Side-chain changes at the interface of an antibody Fv with a CsbD-like domain-containing protein

The site on this CsbD-like domain-containing protein poses a problem of mixed chemistry. Its helices and loops present many acidic side chains, interspersed with lysines, amides and small residues. An antibody must accommodate both kinds of charge and repay the cost of stripping water from them.

The target sequence is: MNWDQVEGKWKEMSGNIKAKWGDLTDQELTELDGNREALEGKIQAKYGKTKEQAKQEVDDFLNGN

The starting Fv is: VH: EVQLQESGTELVKPGASVKISCKASGYTFTRYTMHWVKQRPEQGLEWIGYIYAKKGSTKYNEKFKVKATLTADQSSSTAYMQLNSLTSEDSAVYFCKRGIIAPDDIEYWGQGTTLTVSS VL: DIELTQSPSSLSASLGGKVTITCKASQDVRKELGWYQHKPGKGPRLLIHYTSRLQPGIPSRFRGSGSGRDYSFSISNLEGGDIATYYCLQDDPPYTFGGGTKLEIK

Predicted structure:
Amino acid sequence: MNWDQVEGKWKEMSGNIKAKWGDLTDQELTELDGNREALEGKIQAKYGKTKEQAKQEVDDFLNGN
Amino acid sequence: EVQLQESGTELVKPGASVKISCKASGYTFTRYTMHWVKQRPEQGLEWIGYIYAKKGSTKYNEKFKVKATLTADQSSSTAYMQLNSLTSEDSAVYFCKRGIIAPDDIEYWGQGTTLTVSS
Amino acid sequence: DIELTQSPSSLSASLGGKVTITCKASQDVRKELGWYQHKPGKGPRLLIHYTSRLQPGIPSRFRGSGSGRDYSFSISNLEGGDIATYYCLQDDPPYTFGGGTKLEIK
Repeated sequence: MNWDQVEGKWKEMSGNIKAKWGDLTDQELTELDGNREALEGKIQAKYGKTKEQAKQEVDDFLNGN
Repeated sequence: EVQLQESGTELVKPGASVKISCKASGYTFTRYTMHWVKQRPEQGLEWIGYIYAKKGSTKYNEKFKVKATLTADQSSSTAYMQLNSLTSEDSAVYFCKRGIIAPDDIEYWGQGTTLTVSS
Repeated sequence: DIELTQSPSSLSASLGGKVTITCKASQDVRKELGWYQHKPGKGPRLLIHYTSRLQPGIPSRFRGSGSGRDYSFSISNLEGGDIATYYCLQDDPPYTFGGGTKLEIK
């Protein structure tokens, strides 16, 4: 799966995103609205990850779905 | 350099509408949400809502859902907030603010637009 | 909606001193709390994001801490330029601000 597919069906994918990153709230997911860079920023902030770690986690999410 | 330039001070009559602008420059307008905040001396700061310019998607504080309408024009990199059915309760300073997307981003604010609703 | 109870509402301190402001949330905000400085005639300025993360260009004499519902903000080595109103903000939409703390320096 690639990010264009995730962005294009963001409402459907939000449940999978929240399952992977459970500290994200429904309201935060709504505001992200398919913005990959913003998702990576939330992962950095809420999980104490580096920019590279957050990018890798999103890449891994894409490969696992 | 990032700048958010708001429209000037407005003096309006009760019952009228006003449209406040926030011209963004120095960054890619579609990468960020634009937020609006109301400031009154006794009430402090209140979040009104945001717009994500890439998709035109909006979210409102329920208090302002009927009062405010947020729009954005990608071609001019300008966000707008329309306030309807103005009363004295709407007299305030209104700020636009660029949301951040990473923890080390700088958050930028407009200079504020003072709205006075005169009886 | 999450309420933020900010204390004190005002305070006065000496140059070079230290002040502490607290912010209590009506529910656990999971460290999603920021601190703003607001001076008359200017837009608010974000100082601290996610409880303790300093924004770029903000000196380390500004500090934030806390967890759950209970958060603190301090300013050490107070300077005249620190005269302002300070607000906490909980960072989970819908966003809510504390009532503010007016700091005066004598």

All structures and effects described here are computational predictions, evaluated where the two proteins meet, and none is measured. Numbering runs sequentially along each chain. Each mutant is built on and compared with the template, the best design up to that point.

The first mutant is heavy-chain Ile101→Thr + light-chain Glu32→Ser. The isoleucine lies against target Glu37 and Ala38, while the glutamate forms a salt bridge with target Lys46 but sits near the like-charged Glu28. Seemingly, this mutant's predicted affinity is lower than the template's. The pose shifts, the threonine retains only Ala38, and the serine merely grazes Glu28 and Lys46. Reduced packing or the missing salt bridge could be responsible.

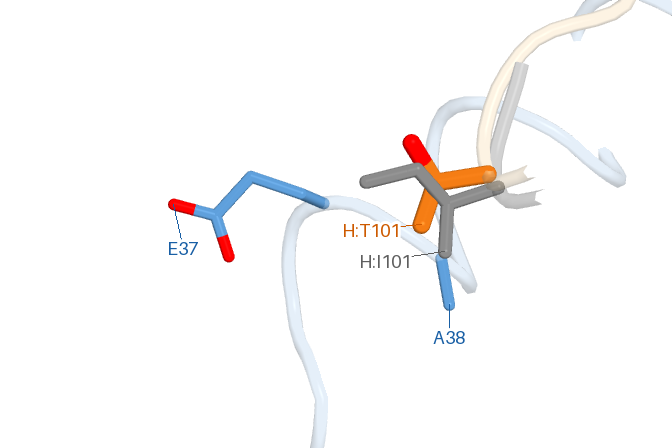
Heavy-chain Ile101→Thr beside target Glu37 and Ala38, with the old side chain gray, the new one orange and target residues blue. These views use one predicted model apiece and draw its polar contacts as dashes; only those that persist from model to model count as bonds in the text.

In heavy-chain Thr33→Trp + Ala102→Gly, both original residues make only marginal contact, the threonine in CDR-H1 with target Glu31 and the alanine in CDR-H3 with target Gly41. Upon these changes, the complex is predicted to form more readily, and the mutant becomes the template. The tryptophan rests on target Leu32, Asn35 and Ala38, while the glycine remains marginal. The broad indole ring probably covers surface that threonine cannot reach, offsetting a few contacts lost elsewhere.

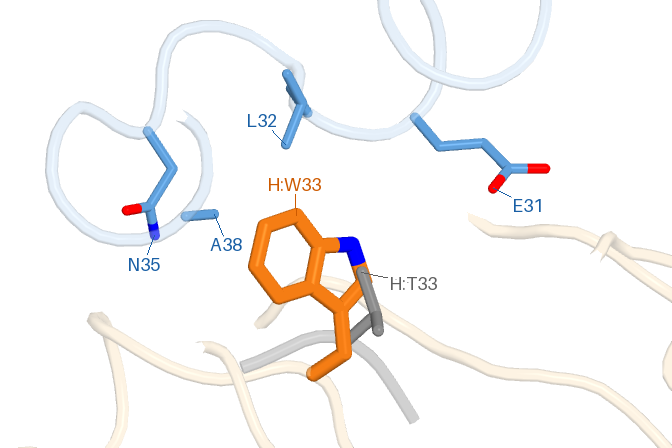
Heavy-chain Thr33→Trp with target Glu31, Leu32, Asn35 and Ala38.

Heavy-chain Ile101→Leu alters a residue that now packs only against target Ala38. The modeled complex suggests that the change tightens binding, and it is carried forward. Leucine reaches both Glu37 and Ala38, although two CDR-H2 packing contacts lapse. Branching one carbon farther from the backbone may fit the same nonpolar bulk better to this helix.

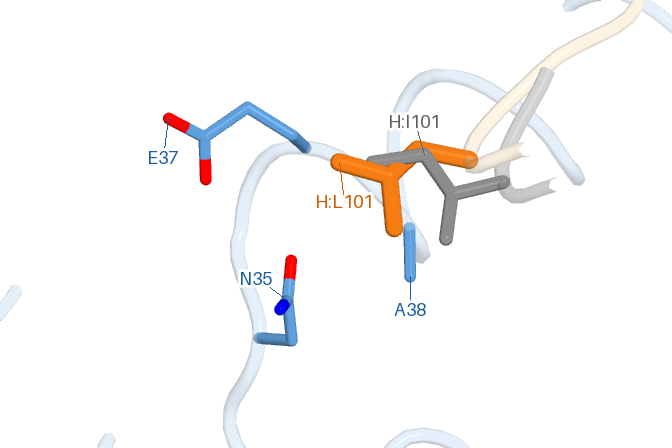
Heavy-chain Ile101→Leu with target Asn35, Glu37 and Ala38.

The next mutant combines heavy-chain Lys59→Ser + light-chain Arg30→Lys + light-chain Glu32→Ser. The lysine only brushes target Glu31, and the arginine lies on target Thr25 near the like-charged Lys46. The glutamate, still close to target Glu28, now pairs with Lys42. For this mutant, the interface is predicted to bind better, and all three changes enter the template.

None of the new residues makes a firm contact. However, heavy-chain Trp33 and Tyr50 now pack on target Glu31, with the tryptophan also hydrogen-bonding to its backbone, while heavy-chain Leu101 leaves Ala38. Relief of charge repulsion may let the Fv settle differently. No single change can be credited, particularly as the same light-chain serine appears in the weaker first mutant.

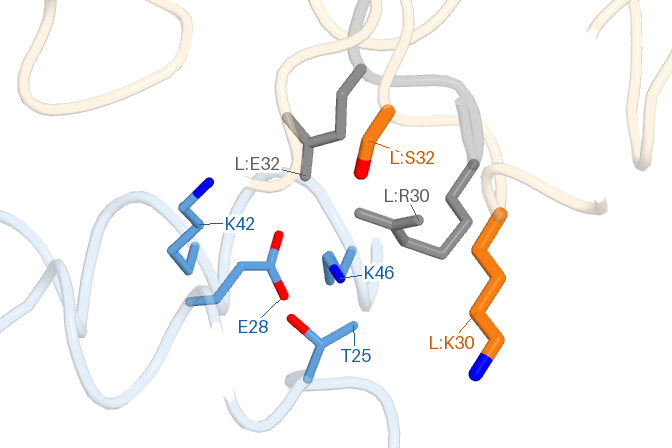
Light-chain Glu32→Ser and Arg30→Lys with target Thr25, Glu28, Lys42 and Lys46.

Heavy-chain Tyr50→Met + Tyr52→Phe + Ser57→Asn alters three CDR-H2 residues. Tyr50 packs on target Glu31, Tyr52 covers target Asp33 and Asn35 and hydrogen-bonds to the latter, and Ser57 hydrogen-bonds to that aspartate. The mutant's computed affinity appears far lower than the template's. No reliable docking arrangement emerges, so new contacts cannot be described. The removal of three hydroxyl groups, two of them on hydrogen-bonding residues, is a plausible cause.

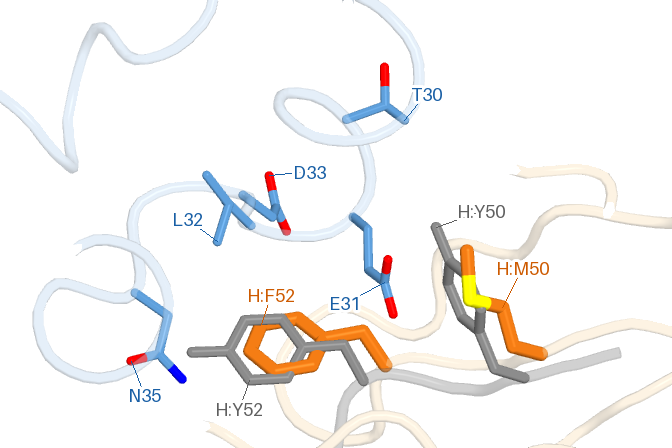
Heavy-chain Tyr52→Phe and Tyr50→Met with target Thr30, Glu31, Leu32, Asp33 and Asn35.

Heavy-chain Ser57→Ile changes only the serine that hydrogen-bonds to target Asp33. With this change, the complex is expected to form much less readily, and the Fv has no dependable placement. Isoleucine cannot donate a side-chain hydrogen bond and probably crowds the carboxylate. Together with the preceding mutant, this suggests a need for a small hydroxyl side chain here.

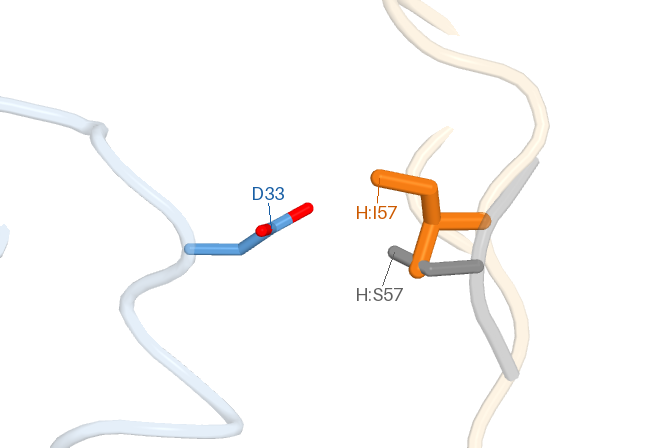
Heavy-chain Ser57→Ile beside target Asp33.

In heavy-chain Tyr52→Val + heavy-chain Lys54→Asp + light-chain Tyr95→Thr, the original residues engage, respectively, target Asp33 and Asn35, Glu7 through a salt bridge, and Glu31 through packing and a hydrogen bond. Modeling suggests that the combination greatly loosens binding. The geometry of the complex is uncertain. Two aromatic rings give way to short side chains and an acid replaces the partner of Glu7, any of which could contribute.

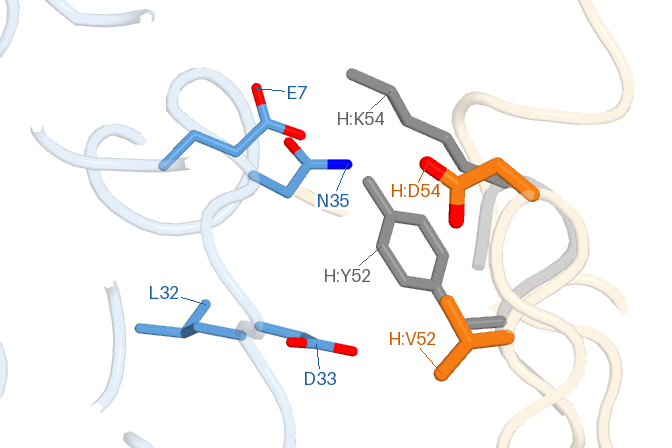
Heavy-chain Tyr52→Val and Lys54→Asp, overlaid on the template's pose, with target Glu7, Leu32, Asp33 and Asn35.

Heavy-chain Tyr50→Phe + light-chain Asp92→Arg replaces the tyrosine on target Glu31 and a CDR-L3 aspartate that packs against and hydrogen-bonds to target Thr25, close to Glu28. The predicted interface binds far worse. Phenylalanine keeps the Glu31 contact, but arginine abandons Thr25 and approaches the positive Lys46. Heavy-chain Trp33 and light-chain Tyr95 also lose contacts with Glu31. The charge reversal seems to exchange one repulsion for another while sacrificing a hydrogen bond, though the missing tyrosine hydroxyl may matter too.

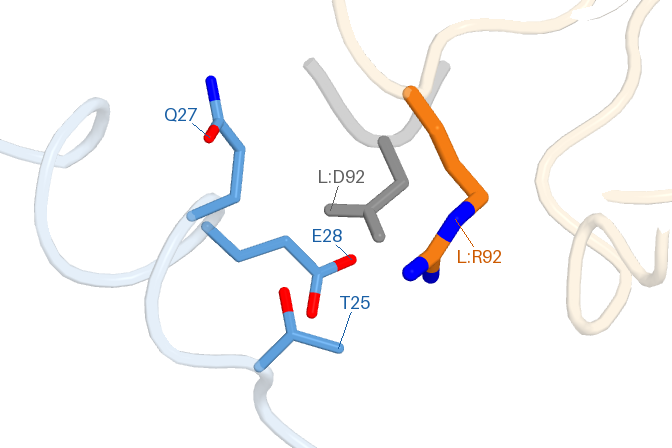
Light-chain Asp92→Arg with target Thr25, Gln27 and Glu28.

Heavy-chain Tyr50→Arg + light-chain Asp92→Ala revisits the same partners of target Glu31 and Thr25. Predicted affinity is seemingly far below that of the template. Arginine forms a salt bridge with Glu31 and a hydrogen bond to its backbone, but heavy-chain Trp33 loses its hold on that residue, and the alanine finds no lasting partner. The new ion pair apparently cannot repay the losses around Glu31 and Thr25.

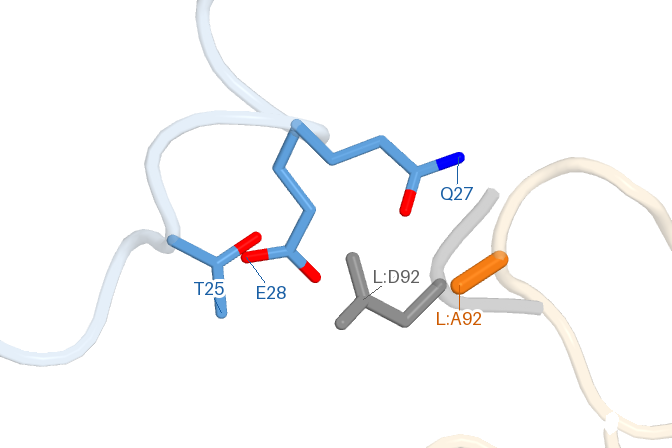
Light-chain Asp92→Ala with target Thr25, Gln27 and Glu28.

Heavy-chain Pro103→Gln changes the CDR-H3 residue that sits against target Gly41 and Gln44. Upon this change, the modeled complex forms less readily. Glutamine only skims Gln44 and Ala45, although heavy-chain Leu101 regains Ala38. Proline's compact ring probably suits the flat helix surface at the glycine and may also stiffen the loop.

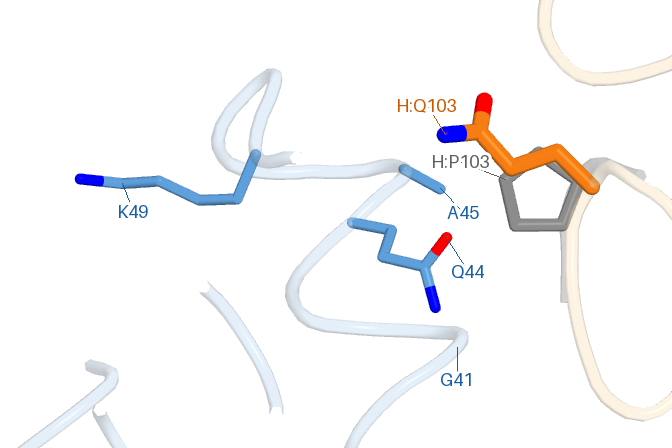
Heavy-chain Pro103→Gln with target Gly41, Gln44, Ala45 and Lys49.

Heavy-chain Gly102→Ala restores the starting residue at a position in faint contact with target Gly41. The model suggests essentially no change in binding, and the template keeps glycine. Alanine grazes Gly41 and Gln44, and heavy-chain Pro103 and light-chain Arg53 gain contacts with target Ala45. This tolerance points to heavy-chain Trp33 as the main source of the earlier paired gain.

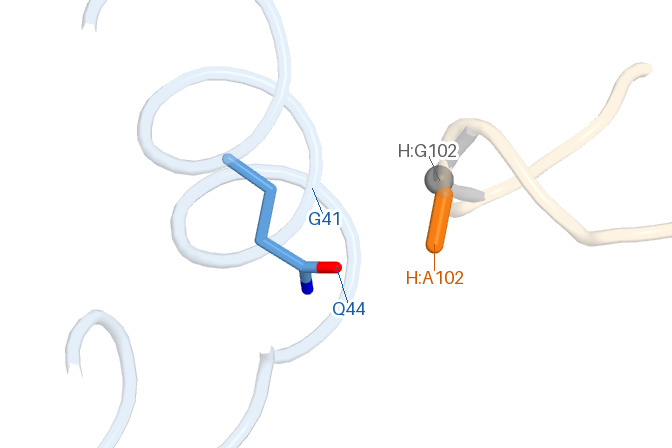
Heavy-chain Gly102→Ala with target Gly41 and Gln44.

Heavy-chain Tyr50→Lys + heavy-chain Tyr52→Met + light-chain Pro93→His replaces the tyrosines on target Glu31, Asp33 and Asn35, along with a proline resting on target Gln27 and Glu31. For this mutant, the computed interface binds far worse. Lysine pairs with Glu31 and histidine hydrogen-bonds to Gln27, but methionine holds no stable contact. Heavy-chain Trp33 also comes away from target Leu32, Asn35 and Ala38. The new polar bonds appear to be poor compensation for lost aromatic packing.

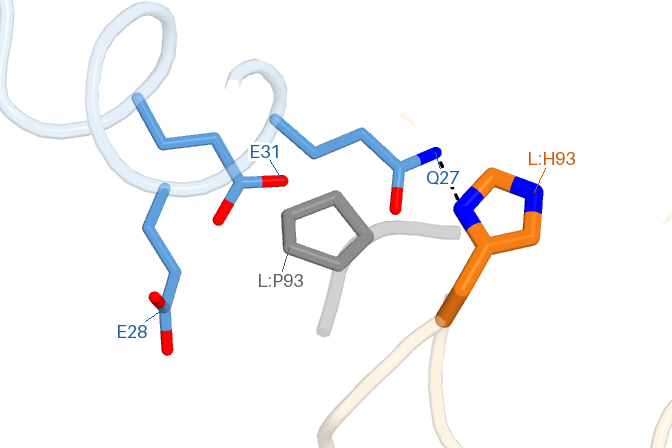
Light-chain Pro93→His with target Gln27, Glu28 and Glu31.

In heavy-chain Leu101→Asp + heavy-chain Gly102→Arg + light-chain Asp92→Glu, the leucine initially packs on target Glu37, the glycine lies near Gly41, and the aspartate bonds to Thr25. The mutant's expected affinity is far lower than the template's, and no trustworthy pose results. An acid facing Glu37 is likely to be repelled, arginine may not fit against the helix, and the longer glutamate may miss Thr25. These effects cannot be separated.

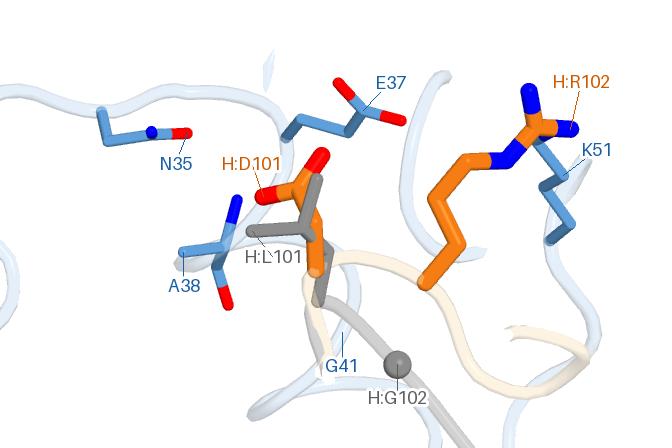
Heavy-chain Leu101→Asp and Gly102→Arg, overlaid on the template's pose, with target Asn35, Glu37, Ala38, Gly41 and Lys51.

Light-chain Ser32→Tyr enlarges a CDR-L1 residue that lies just within reach of target Glu28 and Lys46. With tyrosine, the complex is predicted to form less readily. The ring packs on Lys46 and contacts to target Ala38 and Glu28 appear elsewhere, but light-chain Tyr95 stops packing on Glu31. The contacts do not clearly explain the decline.

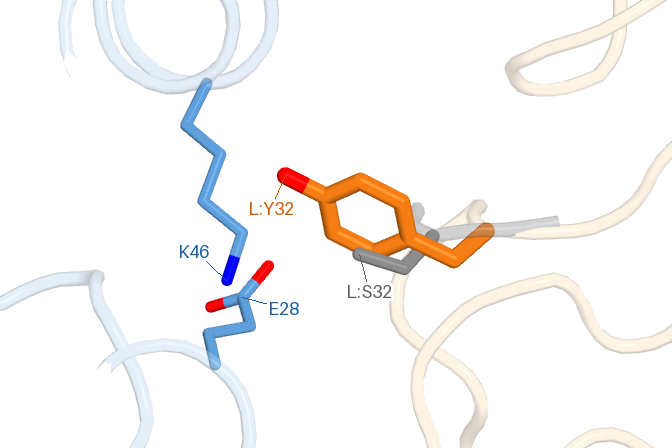
Light-chain Ser32→Tyr with target Glu28 and Lys46.

Light-chain Ser32→Thr adds a methyl group to the same serine near target Glu28 and Lys46. The modeled complex suggests that binding is about unchanged, and serine stays. Threonine touches both residues just as lightly. Light-chain Tyr95 again loses its packing on target Glu31, so that loss alone is unlikely to explain the tyrosine result. A small neutral residue seems sufficient here.

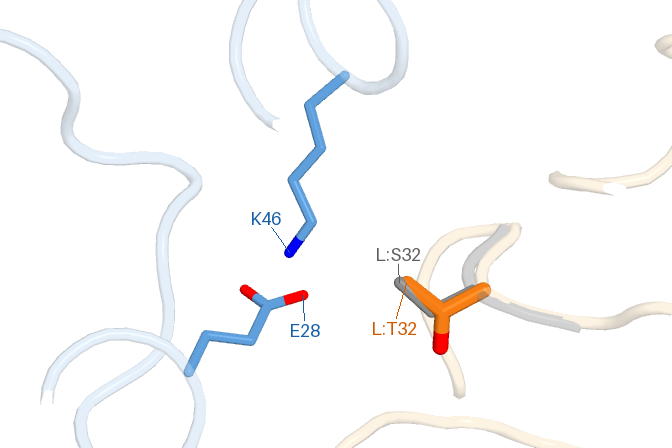
Light-chain Ser32→Thr with target Glu28 and Lys46.

Heavy-chain Arg31→Lys + heavy-chain Leu101→Thr + light-chain Tyr95→Lys changes both partners of target Glu37, the salt-bridging arginine and the packing leucine, as well as a tyrosine bonded to target Glu31. The interface is predicted to bind worse. Heavy-chain Lys31 preserves the arginine's backbone hydrogen bond to target Asn35 but not its salt bridge, and the threonine packs on Ala38 instead. Light-chain Lys95 forms an ion pair with Glu31. Leaving Glu37 unengaged may account for part of the loss.

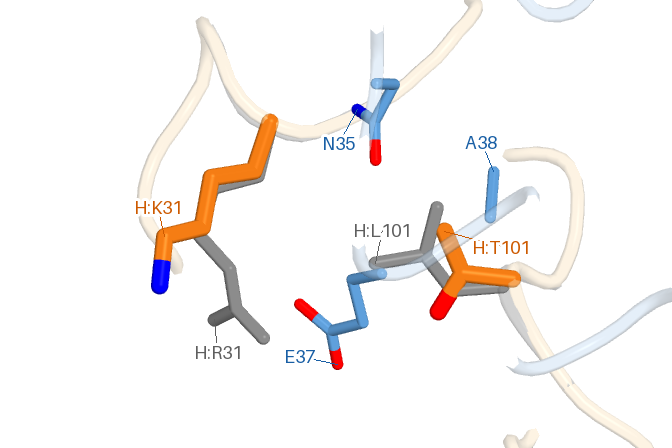
Heavy-chain Leu101→Thr and Arg31→Lys with target Asn35, Glu37 and Ala38.

Heavy-chain Trp33→Asp + heavy-chain Pro103→Tyr + light-chain Tyr95→Leu replaces the tryptophan spanning target Glu31, Leu32, Asn35 and Ala38, the proline on Gly41 and Gln44, and the tyrosine on Glu31. Seemingly, computed affinity falls far below the template's. The Fv cannot be placed with confidence. Two hydrogen-bond donors to Glu31 disappear and a negative charge arrives near it, which probably contributes, as may the bulk replacing proline.

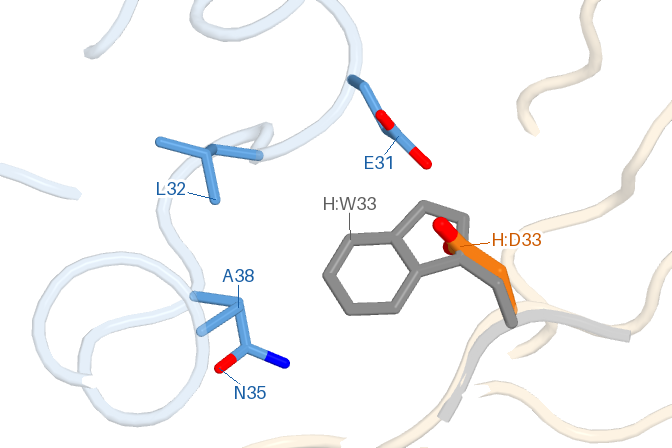
Heavy-chain Trp33→Asp, overlaid on the template's pose, with target Glu31, Leu32, Asn35 and Ala38.

The best design overall carries heavy-chain Thr33→Trp + Lys59→Ser + Ile101→Leu + Ala102→Gly and light-chain Arg30→Lys + Glu32→Ser. It is predicted to bind far better than the starting Fv, with a confidently modeled interface.

Its sequence is: VH: EVQLQESGTELVKPGASVKISCKASGYTFTRYWMHWVKQRPEQGLEWIGYIYAKKGSTSYNEKFKVKATLTADQSSSTAYMQLNSLTSEDSAVYFCKRGILGPDDIEYWGQGTTLTVSS VL: DIELTQSPSSLSASLGGKVTITCKASQDVKKSLGWYQHKPGKGPRLLIHYTSRLQPGIPSRFRGSGSGRDYSFSISNLEGGDIATYYCLQDDPPYTFGGGTKLEIK

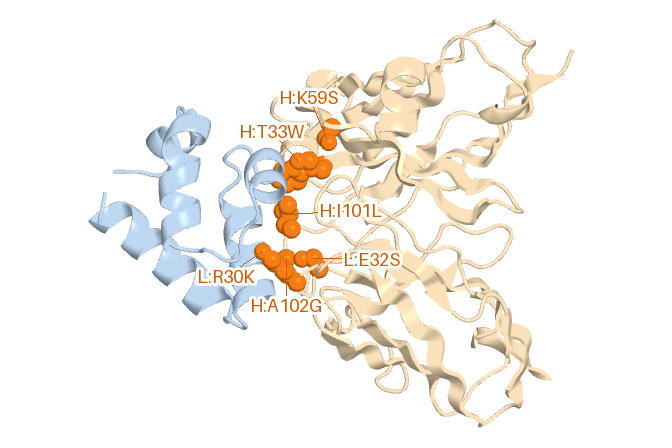
The whole final complex, with the target pale blue, the Fv pale orange and the side chains that differ from the start as orange spheres.

The predictions favor an aromatic cluster around target Glu31, Leu32 and Asn35, formed by heavy-chain Trp33, Tyr50 and Tyr52 and light-chain Tyr95, which combines broad packing with hydrogen bonds. Around it, they favor a small hydroxyl at heavy-chain position 57 for target Asp33, leucine at heavy-chain 101 against Glu37, and proline at heavy-chain 103 against Gly41 and Gln44. Heavy-chain Arg31, Lys54 and Lys55 supply positive charge to target Glu37, Glu7 and Asp33, and light-chain Asp92 bonds to Thr25. Support for the tyrosines and these charged residues is less direct, since they are changed only in combination or, for Lys55, not at all.

Small neutral side chains suffice at heavy-chain 102 and light-chain 32. The models disfavor tyrosine at light-chain 32, isoleucine at heavy-chain 57, and combinations that introduce acids opposite the target's carboxylates. They also argue against trading the tyrosines around target Glu31 for lysine or arginine, since every mutant that gains a salt bridge this way is predicted to bind more weakly.